Shaping a minibinder against a PspA-associated domain

This site on a PspA-associated domain-containing protein from Actinomycetes mixes nonpolar side chains with acidic loops and an arginine on a strand. A binder has to cover the greasy surface while compensating the charged and polar groups for any water it displaces.

Target: MIIRIMGEGQWDVPDSALSELNTIDGHVEHAVAGGVQAELTEALTRLAATVREHGRQVPDDEIIDSDLIVPDVNATVEEVSVLLADSNSGEGLIPG

Starting 75-residue minibinder: SESKKELEEILEKLLNQGGEGLIIALEFLKAIAKQKGSKFVDDLKEIKRIISKGGKPNEKLKKYAKFLMRRVLNQ

Here is the predicted structure of the unmutated complex.
């Protein structure tokens, strides 16, 4: 799965990491629902760190289409709420 | 500033139009991002590339473009 972190780049993340990413995505949704910026910042930081830890960074000259785009860690509750608004499944930022 | 607010409103209207309006807005944002040395240039390039391939732009890609607009204009 190709995941883009806004402002950073793309990572090729193995499918074995998706369960952990979905758990963290649930924390993102919880933080947005509660309106708690500190929780959101922590969840986004952990999400990005997990992507970097499990993924291989894709070189910029090989840019390929991302399967998923995640906001940078400075994203506000309001901004992420807008990104999540069309989700009927409660999947948050991670499909599946 | 007042000019930044007006530019943001114009770009948002273009983003909402989809199709050619969306592509025009993304080209403009990419040019601004390059001029400012923004770390979001490659994010704009990818979104523009996906939309330019002629698929229907999904609502999520429009939302990411608006998100990036705020990053680029507020740097």
């Amino acid at each position: 799965m190709i995941i883009r972190i806004m402002g950073e780049g793309q990572w090729d993340v193995p499918d074995s990491a998706l369960s952990e990413l979905n758990t963290i995505d649930g924390h993102v949704e919880h933080a947005v629902a509660g309106g708690v910026q500190a929780e959101l910042t922590e969840a986004l930081t952990r999400l990005a760190a997990t992507v970097r830890e499990h993924g291989r960074q894709v070189p910029d000259d090989e840019i390929i289409d991302s399967d998923l785009i995640v906001p940078d860690v400075n994203a506000t509750v309001e901004e992420v709420s807008v990104l999540l608004a069309d989700s009927n499944s409660g999947e948050g930022l991670i499909p599946g | 500033s007042e000019s930044k607010k007006e530019l943001e409103e114009i770009l948002e209207k273009l983003l909402n139009q989809g199709g050619e309006g969306l592509i025009i807005a993304l080209e403009f944002l990419k040019a601004i991002a390059k001029q400012k040395g923004s770390k979001f240039v490659d994010d704009l390039k990818e979104i523009k590339r996906i939309i330019s391939k002629g698929g229907k732009p999904n609502e999520k890609l429009k939302k990411y473009a608006k998100f990036l607009m705020r990053r680029v204009l507020n740097q």

The starting binder's helix 3 lies against target R4, M6, G7 and the loop around D65. Its helix 4 covers target M6, P71, A75 and L83 and reaches the acids D72, E79 and D86. All structures here are models, and every effect on binding is a computed estimate that no experiment has tested.

1. E2L+E46H ranks about level with the starting design. Binder position 2 has no steady target contact in either form. Binder E46 forms a salt bridge with target R4 and hydrogen bonds to Q10 and S66. Histidine still touches R4 and bonds to Q10, but gives up the rest. The pose shifts, and new contacts with target I63 and I64 may compensate. Neither swap is kept.

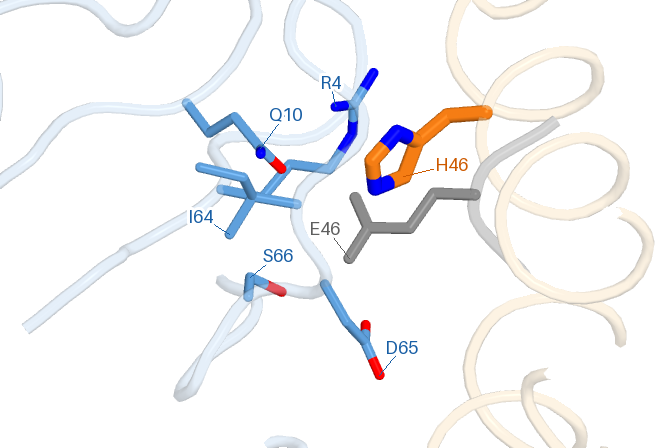
E46H beside target R4, Q10 and S66, with the old side chain gray, the new one orange and target residues blue. Only one of the repeated predictions is pictured each time, with dashes for its possible hydrogen bonds; some don't hold up in repeat predictions, and the text doesn't count them.

2. D43S+K63M+R71H brings a large predicted loss. The original residues each form salt bridges: binder D43 with target R4, K63 with target D86, and R71 with target D72 and E79. The mutant cannot be placed reliably. Removing so much charge pairing is a plausible cause, though no single swap can be blamed.

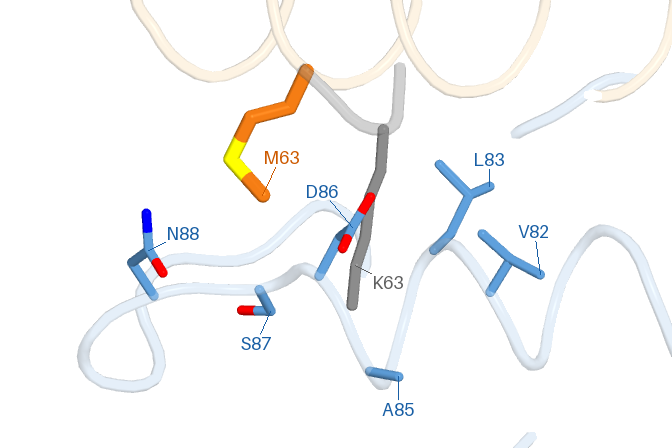
K63M near target V82, L83 and D86.

3. D43Q+I50N ranks far worse than the starting design. Besides pairing with target R4, binder D43 touches M6 and bonds to the G7 backbone, while binder I50 rests against target D65. The new pose is uncertain, but a longer, neutral glutamine probably cannot reproduce the aspartate's combination of charge and reach.

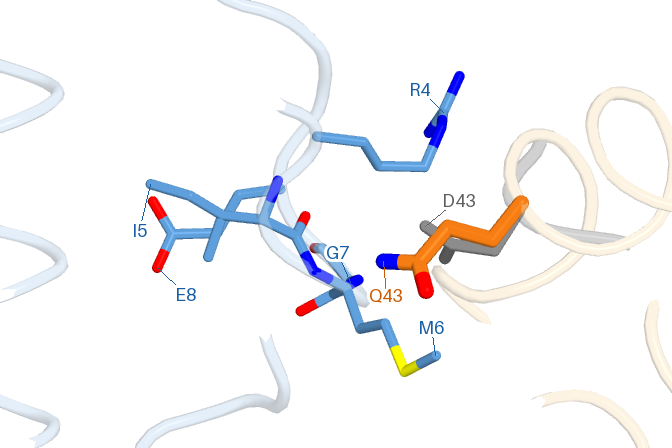
D43Q laid onto the earlier design's pose, near target R4, M6 and G7.

4. For D42E+K60S, the predicted effect is negative. Binder D42 touches target I63 and sits near the like charge of D60, whereas glutamate makes no lasting contact. Binder position 60 only grazes the target, before and after. The pose shifts and binder K63 loses its bond to the target V82 backbone, so lost contacts may outweigh any relief from repulsion.

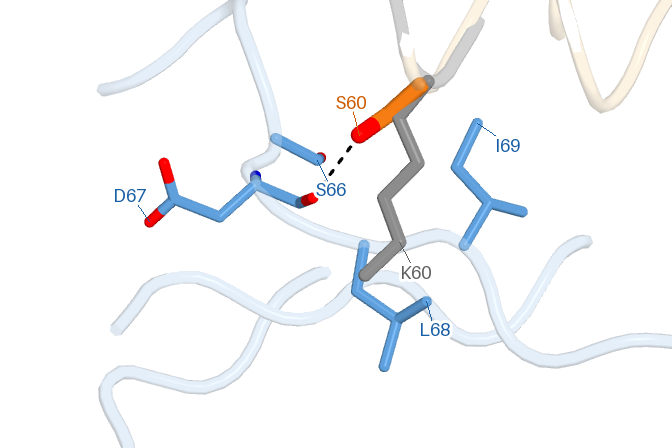
K60S near target S66, D67 and I69, with the old binder laid onto the new pose.

5. Y64T is predicted to stabilize the complex, and becomes the best design so far. In binder helix 4, the tyrosine lies against target M6, I69 and L83 and bonds to the I69 backbone. The small threonine merely brushes M6 and L83, and binder E46 loses its bond to target Q10. These contacts do not explain the gain, a reminder that touching more is not always better.

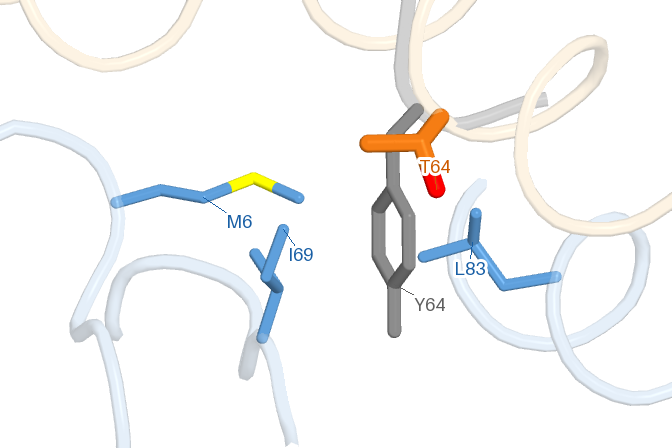
Y64T among target M6, I69 and L83.

6. K39D+R71F makes the Y64T design much less likely to bind, by the model. Binder K39, in a loop, touches target G7, and binder R71 pairs with target D72 and E79. No dependable pose emerges. Both swaps make the binder more negative, which probably suits this acidic surface poorly.

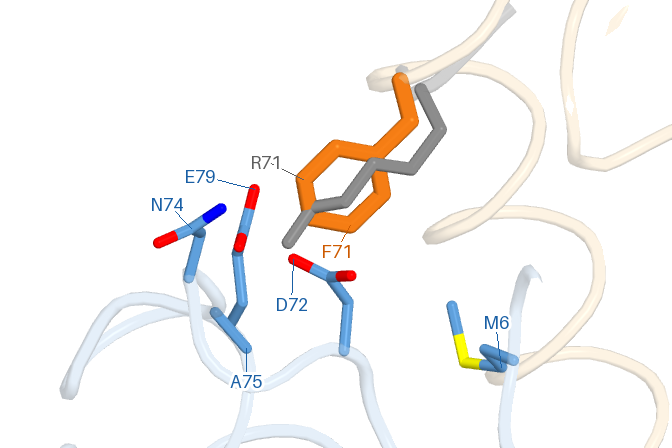
R71F near target D72, A75 and E79.

7. Q17S+E46H ranks better, and both swaps join Y64T. Binder position 17, in helix 1, makes no steady target contact. At 46, histidine gives up the salt bridge to target R4 but removes a negative charge near D65 and bonds to Q10 and the I64 backbone. In the shifted pose, binder K39 pairs with target D72. Why does this differ from the first mutant? After Y64T, the glutamate lacks its Q10 bond and lies close to D65, so replacing it may help more, although the accompanying swap also differs.

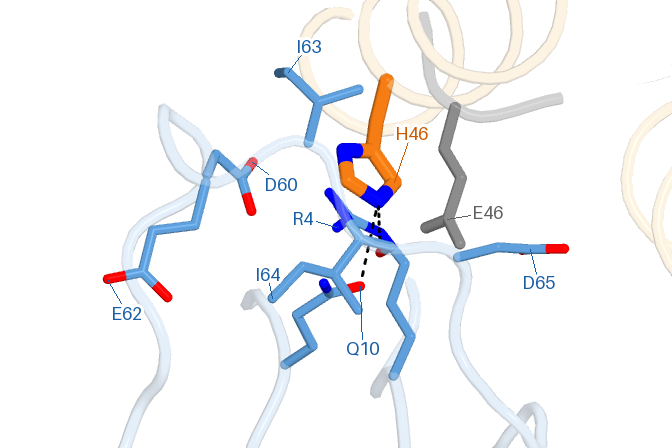
E46H with target R4, Q10, I64 and D65.

8. I50V+G54K+R70L gives a predicted gain, and all three swaps carry forward. In binder helix 3, the smaller V50 keeps contact with target D65 while releasing I63 and I64, and K54 adds a salt bridge to D65 where glycine had no steady contact. In helix 4, L70 touches target E79 as well as V82. The new charge pair and wider packing could both contribute.

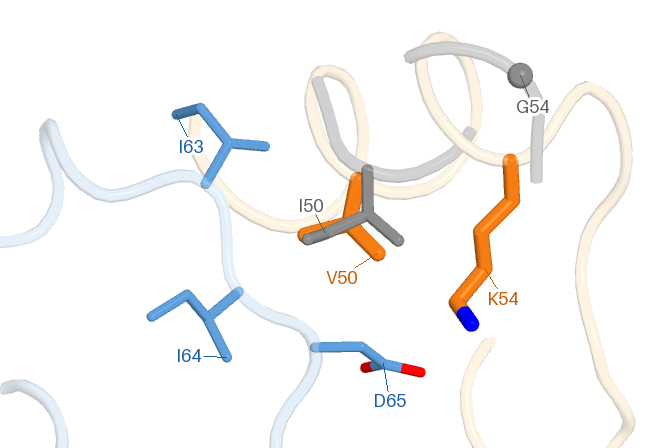
I50V and G54K beside target I63, I64 and D65.

9. D43R+E59H+K63F is predicted to destabilize the complex severely. Binder position 59 has no steady contact to lose, but K63 lies against target L83 and bonds to the A85 backbone, a bond that a phenyl ring cannot make. D43R reverses the charge facing target R4. Repulsion there is plausible, though the model finds no trustworthy pose.

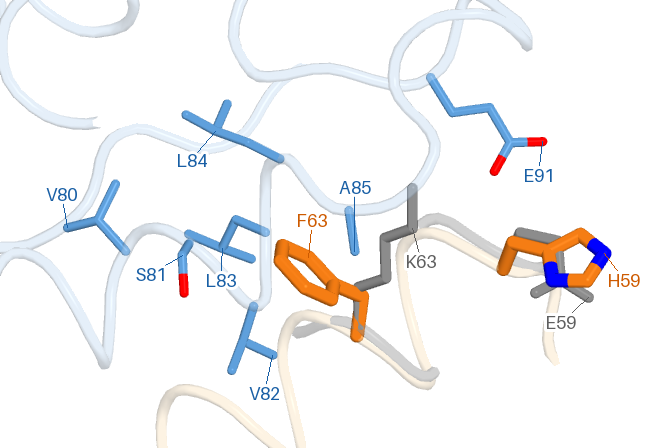
K63F and E59H laid onto the earlier design's pose, near target L83, A85 and E91.

10. D43L+K54L+L70Q has a strongly negative predicted effect. The leucines remove the binder charges that pair with target R4 and D65, while glutamine replaces a nonpolar contact with target E79 and V82. The mutant's placement is unresolved. Every mutant lacking binder D43 has fared badly, which suggests that it matters, but each carries other swaps too.

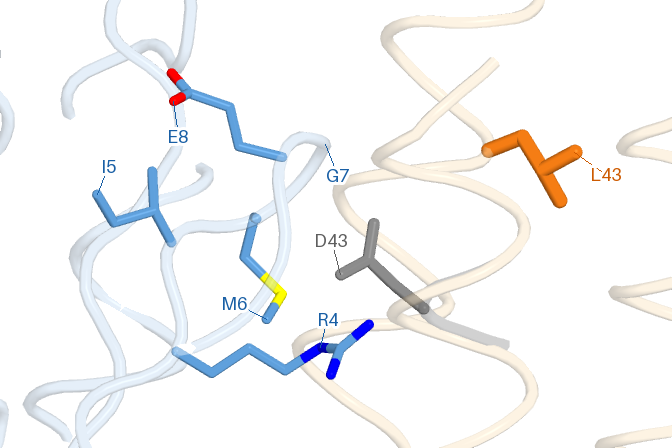
D43L laid onto the earlier design's pose, beside target R4, M6 and G7.

11. H46I+F67D ranks far below the best design so far, with no reliable pose. Binder F67 sits among target M6, P71, A75, E79 and L83, so aspartate would put a charge in a mostly nonpolar patch next to another acid. Isoleucine also lacks the hydrogen-bonding groups of binder H46. Either change could be costly.

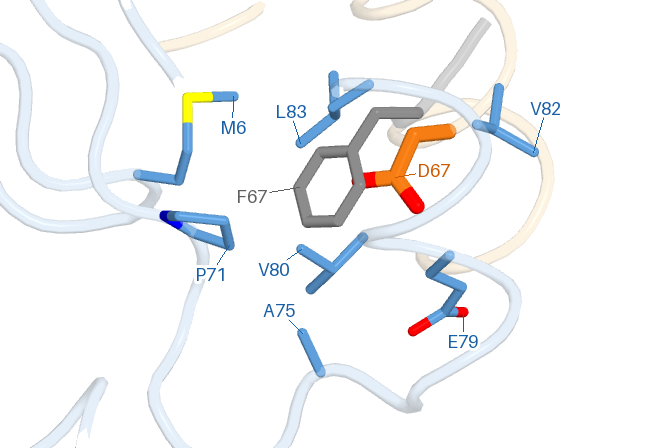
F67D among target M6, P71, E79 and L83.

12. With K60V+F67L, the predicted loss is large. Binder K60 by now forms a salt bridge with target D65 and hydrogen bonds to S66, whereas valine offers only packing along that loop. Binder L67 retains target M6 and P71 but no longer reaches A75, E79 or L83. Lost polar bonds and poorer coverage may share the blame.

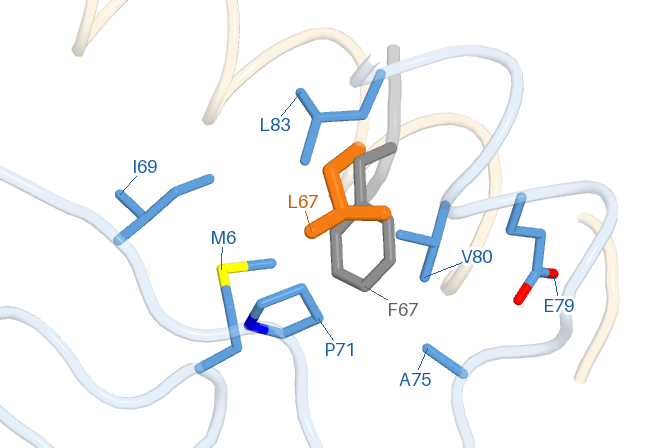
F67L with target M6, P71, A75 and L83.

13. K63G alone ranks far worse. Binder K63 lies against target L83 and bonds to the A85 backbone, while glycine hardly reaches the surface. Contacts also rearrange around target D65, which loses its salt bridge with binder K60. The lysine seems to help seat helix 4, and flexible glycine may also weaken the helix itself.

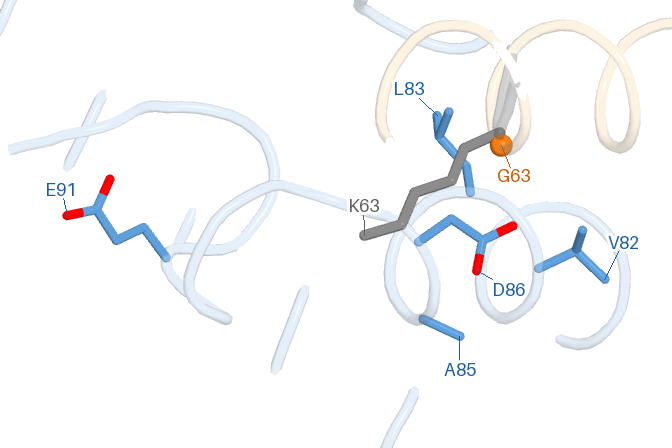
K63G near target L83, A85 and D86.

14. H46F leaves the design less likely to bind, by the model. Phenylalanine touches target R4, Q10, I64, D65 and S66, but cannot make histidine's hydrogen bonds to Q10 and the I64 backbone. Binder K60 also loses its pairing with target D65. This polar corner appears to value hydrogen bonding above broad contact.

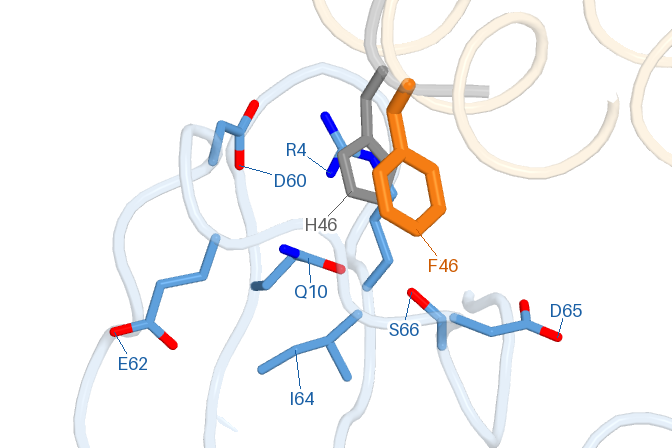
H46F beside target R4, Q10, I64 and S66.

15. The predicted effect of L15I+K39Q+R49K is positive, making this the best design so far. Binder position 15 has no steady target contact. Binder Q39 still touches target G7 but gives up the salt bridge to D72, and binder K49 meets target I63 as the arginine did. The contacts offer no clear reason for the gain.

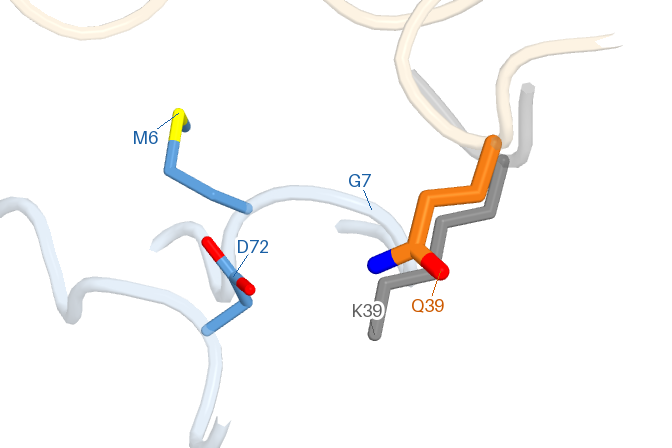
K39Q near target M6, G7 and D72.

16. F67M+N74K is predicted to destabilize the complex greatly. Binder M67 keeps target M6, E79 and L83 but misses P71 and A75. Binder N74 hydrogen bonds to target E79, while lysine finds no steady partner despite its complementary charge. A flexible chain may fill the patch less well than a ring, though the lost bond could matter too.

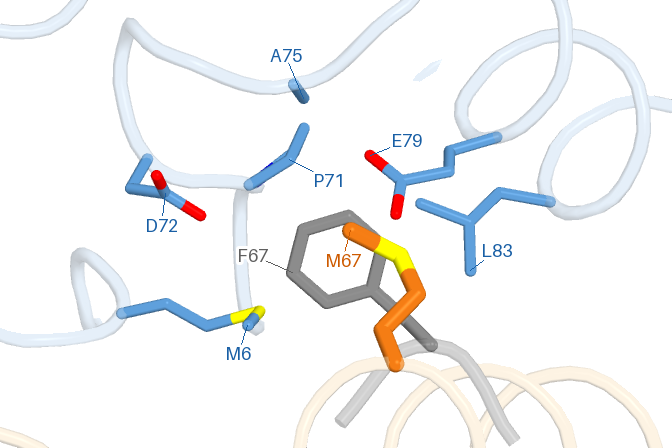
F67M among target M6, P71, A75 and L83.

The best design overall is mutant 15, which carries L15I+Q17S+K39Q+E46H+R49K+I50V+G54K+Y64T+R70L. It ranks far better than the start, and its interface is predicted with confidence.

Final sequence: SESKKELEEILEKLINSGGEGLIIALEFLKAIAKQKGSQFVDDLKHIKKVISKKGKPNEKLKKTAKFLMLRVLNQ

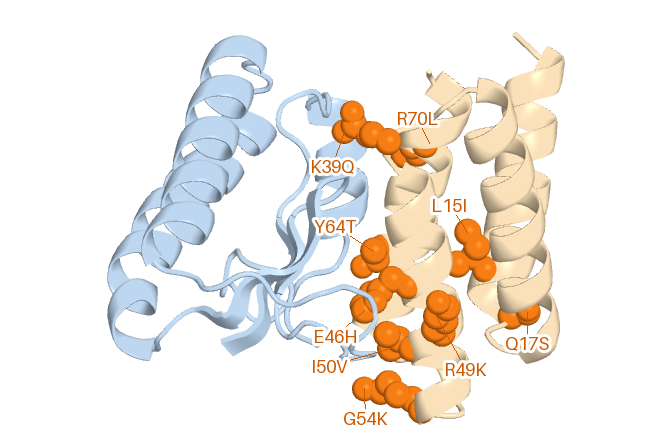
The whole final complex, with the target pale blue, the binder pale orange and side chains that differ from the start as orange spheres.

Against this target, the predictions favor a nonpolar center flanked by well-placed polar groups. On binder helix 4, that means phenylalanine at 67 spanning target M6, P71, A75 and L83, with a small threonine rather than tyrosine at 64. Around them, binder K63 meets target L83 and the A85 backbone, L70 covers target V82, and R71 and N74 engage target E79, with the arginine also reaching D72.

On helix 3, the models favor aspartate at 43 facing target R4, and a hydrogen-bonding histidine at 46 facing target Q10 and I64. Binder lysines at 54 and 60 complement target D65. Single swaps support the choices at 46, 63 and 64, while the others rest on combined swaps and modeled contacts. The predictions argue against stripping paired charges, adding acids near the target's own, replacing the ring at 67, putting glycine at 63, and trading hydrogen bonds for nonpolar bulk.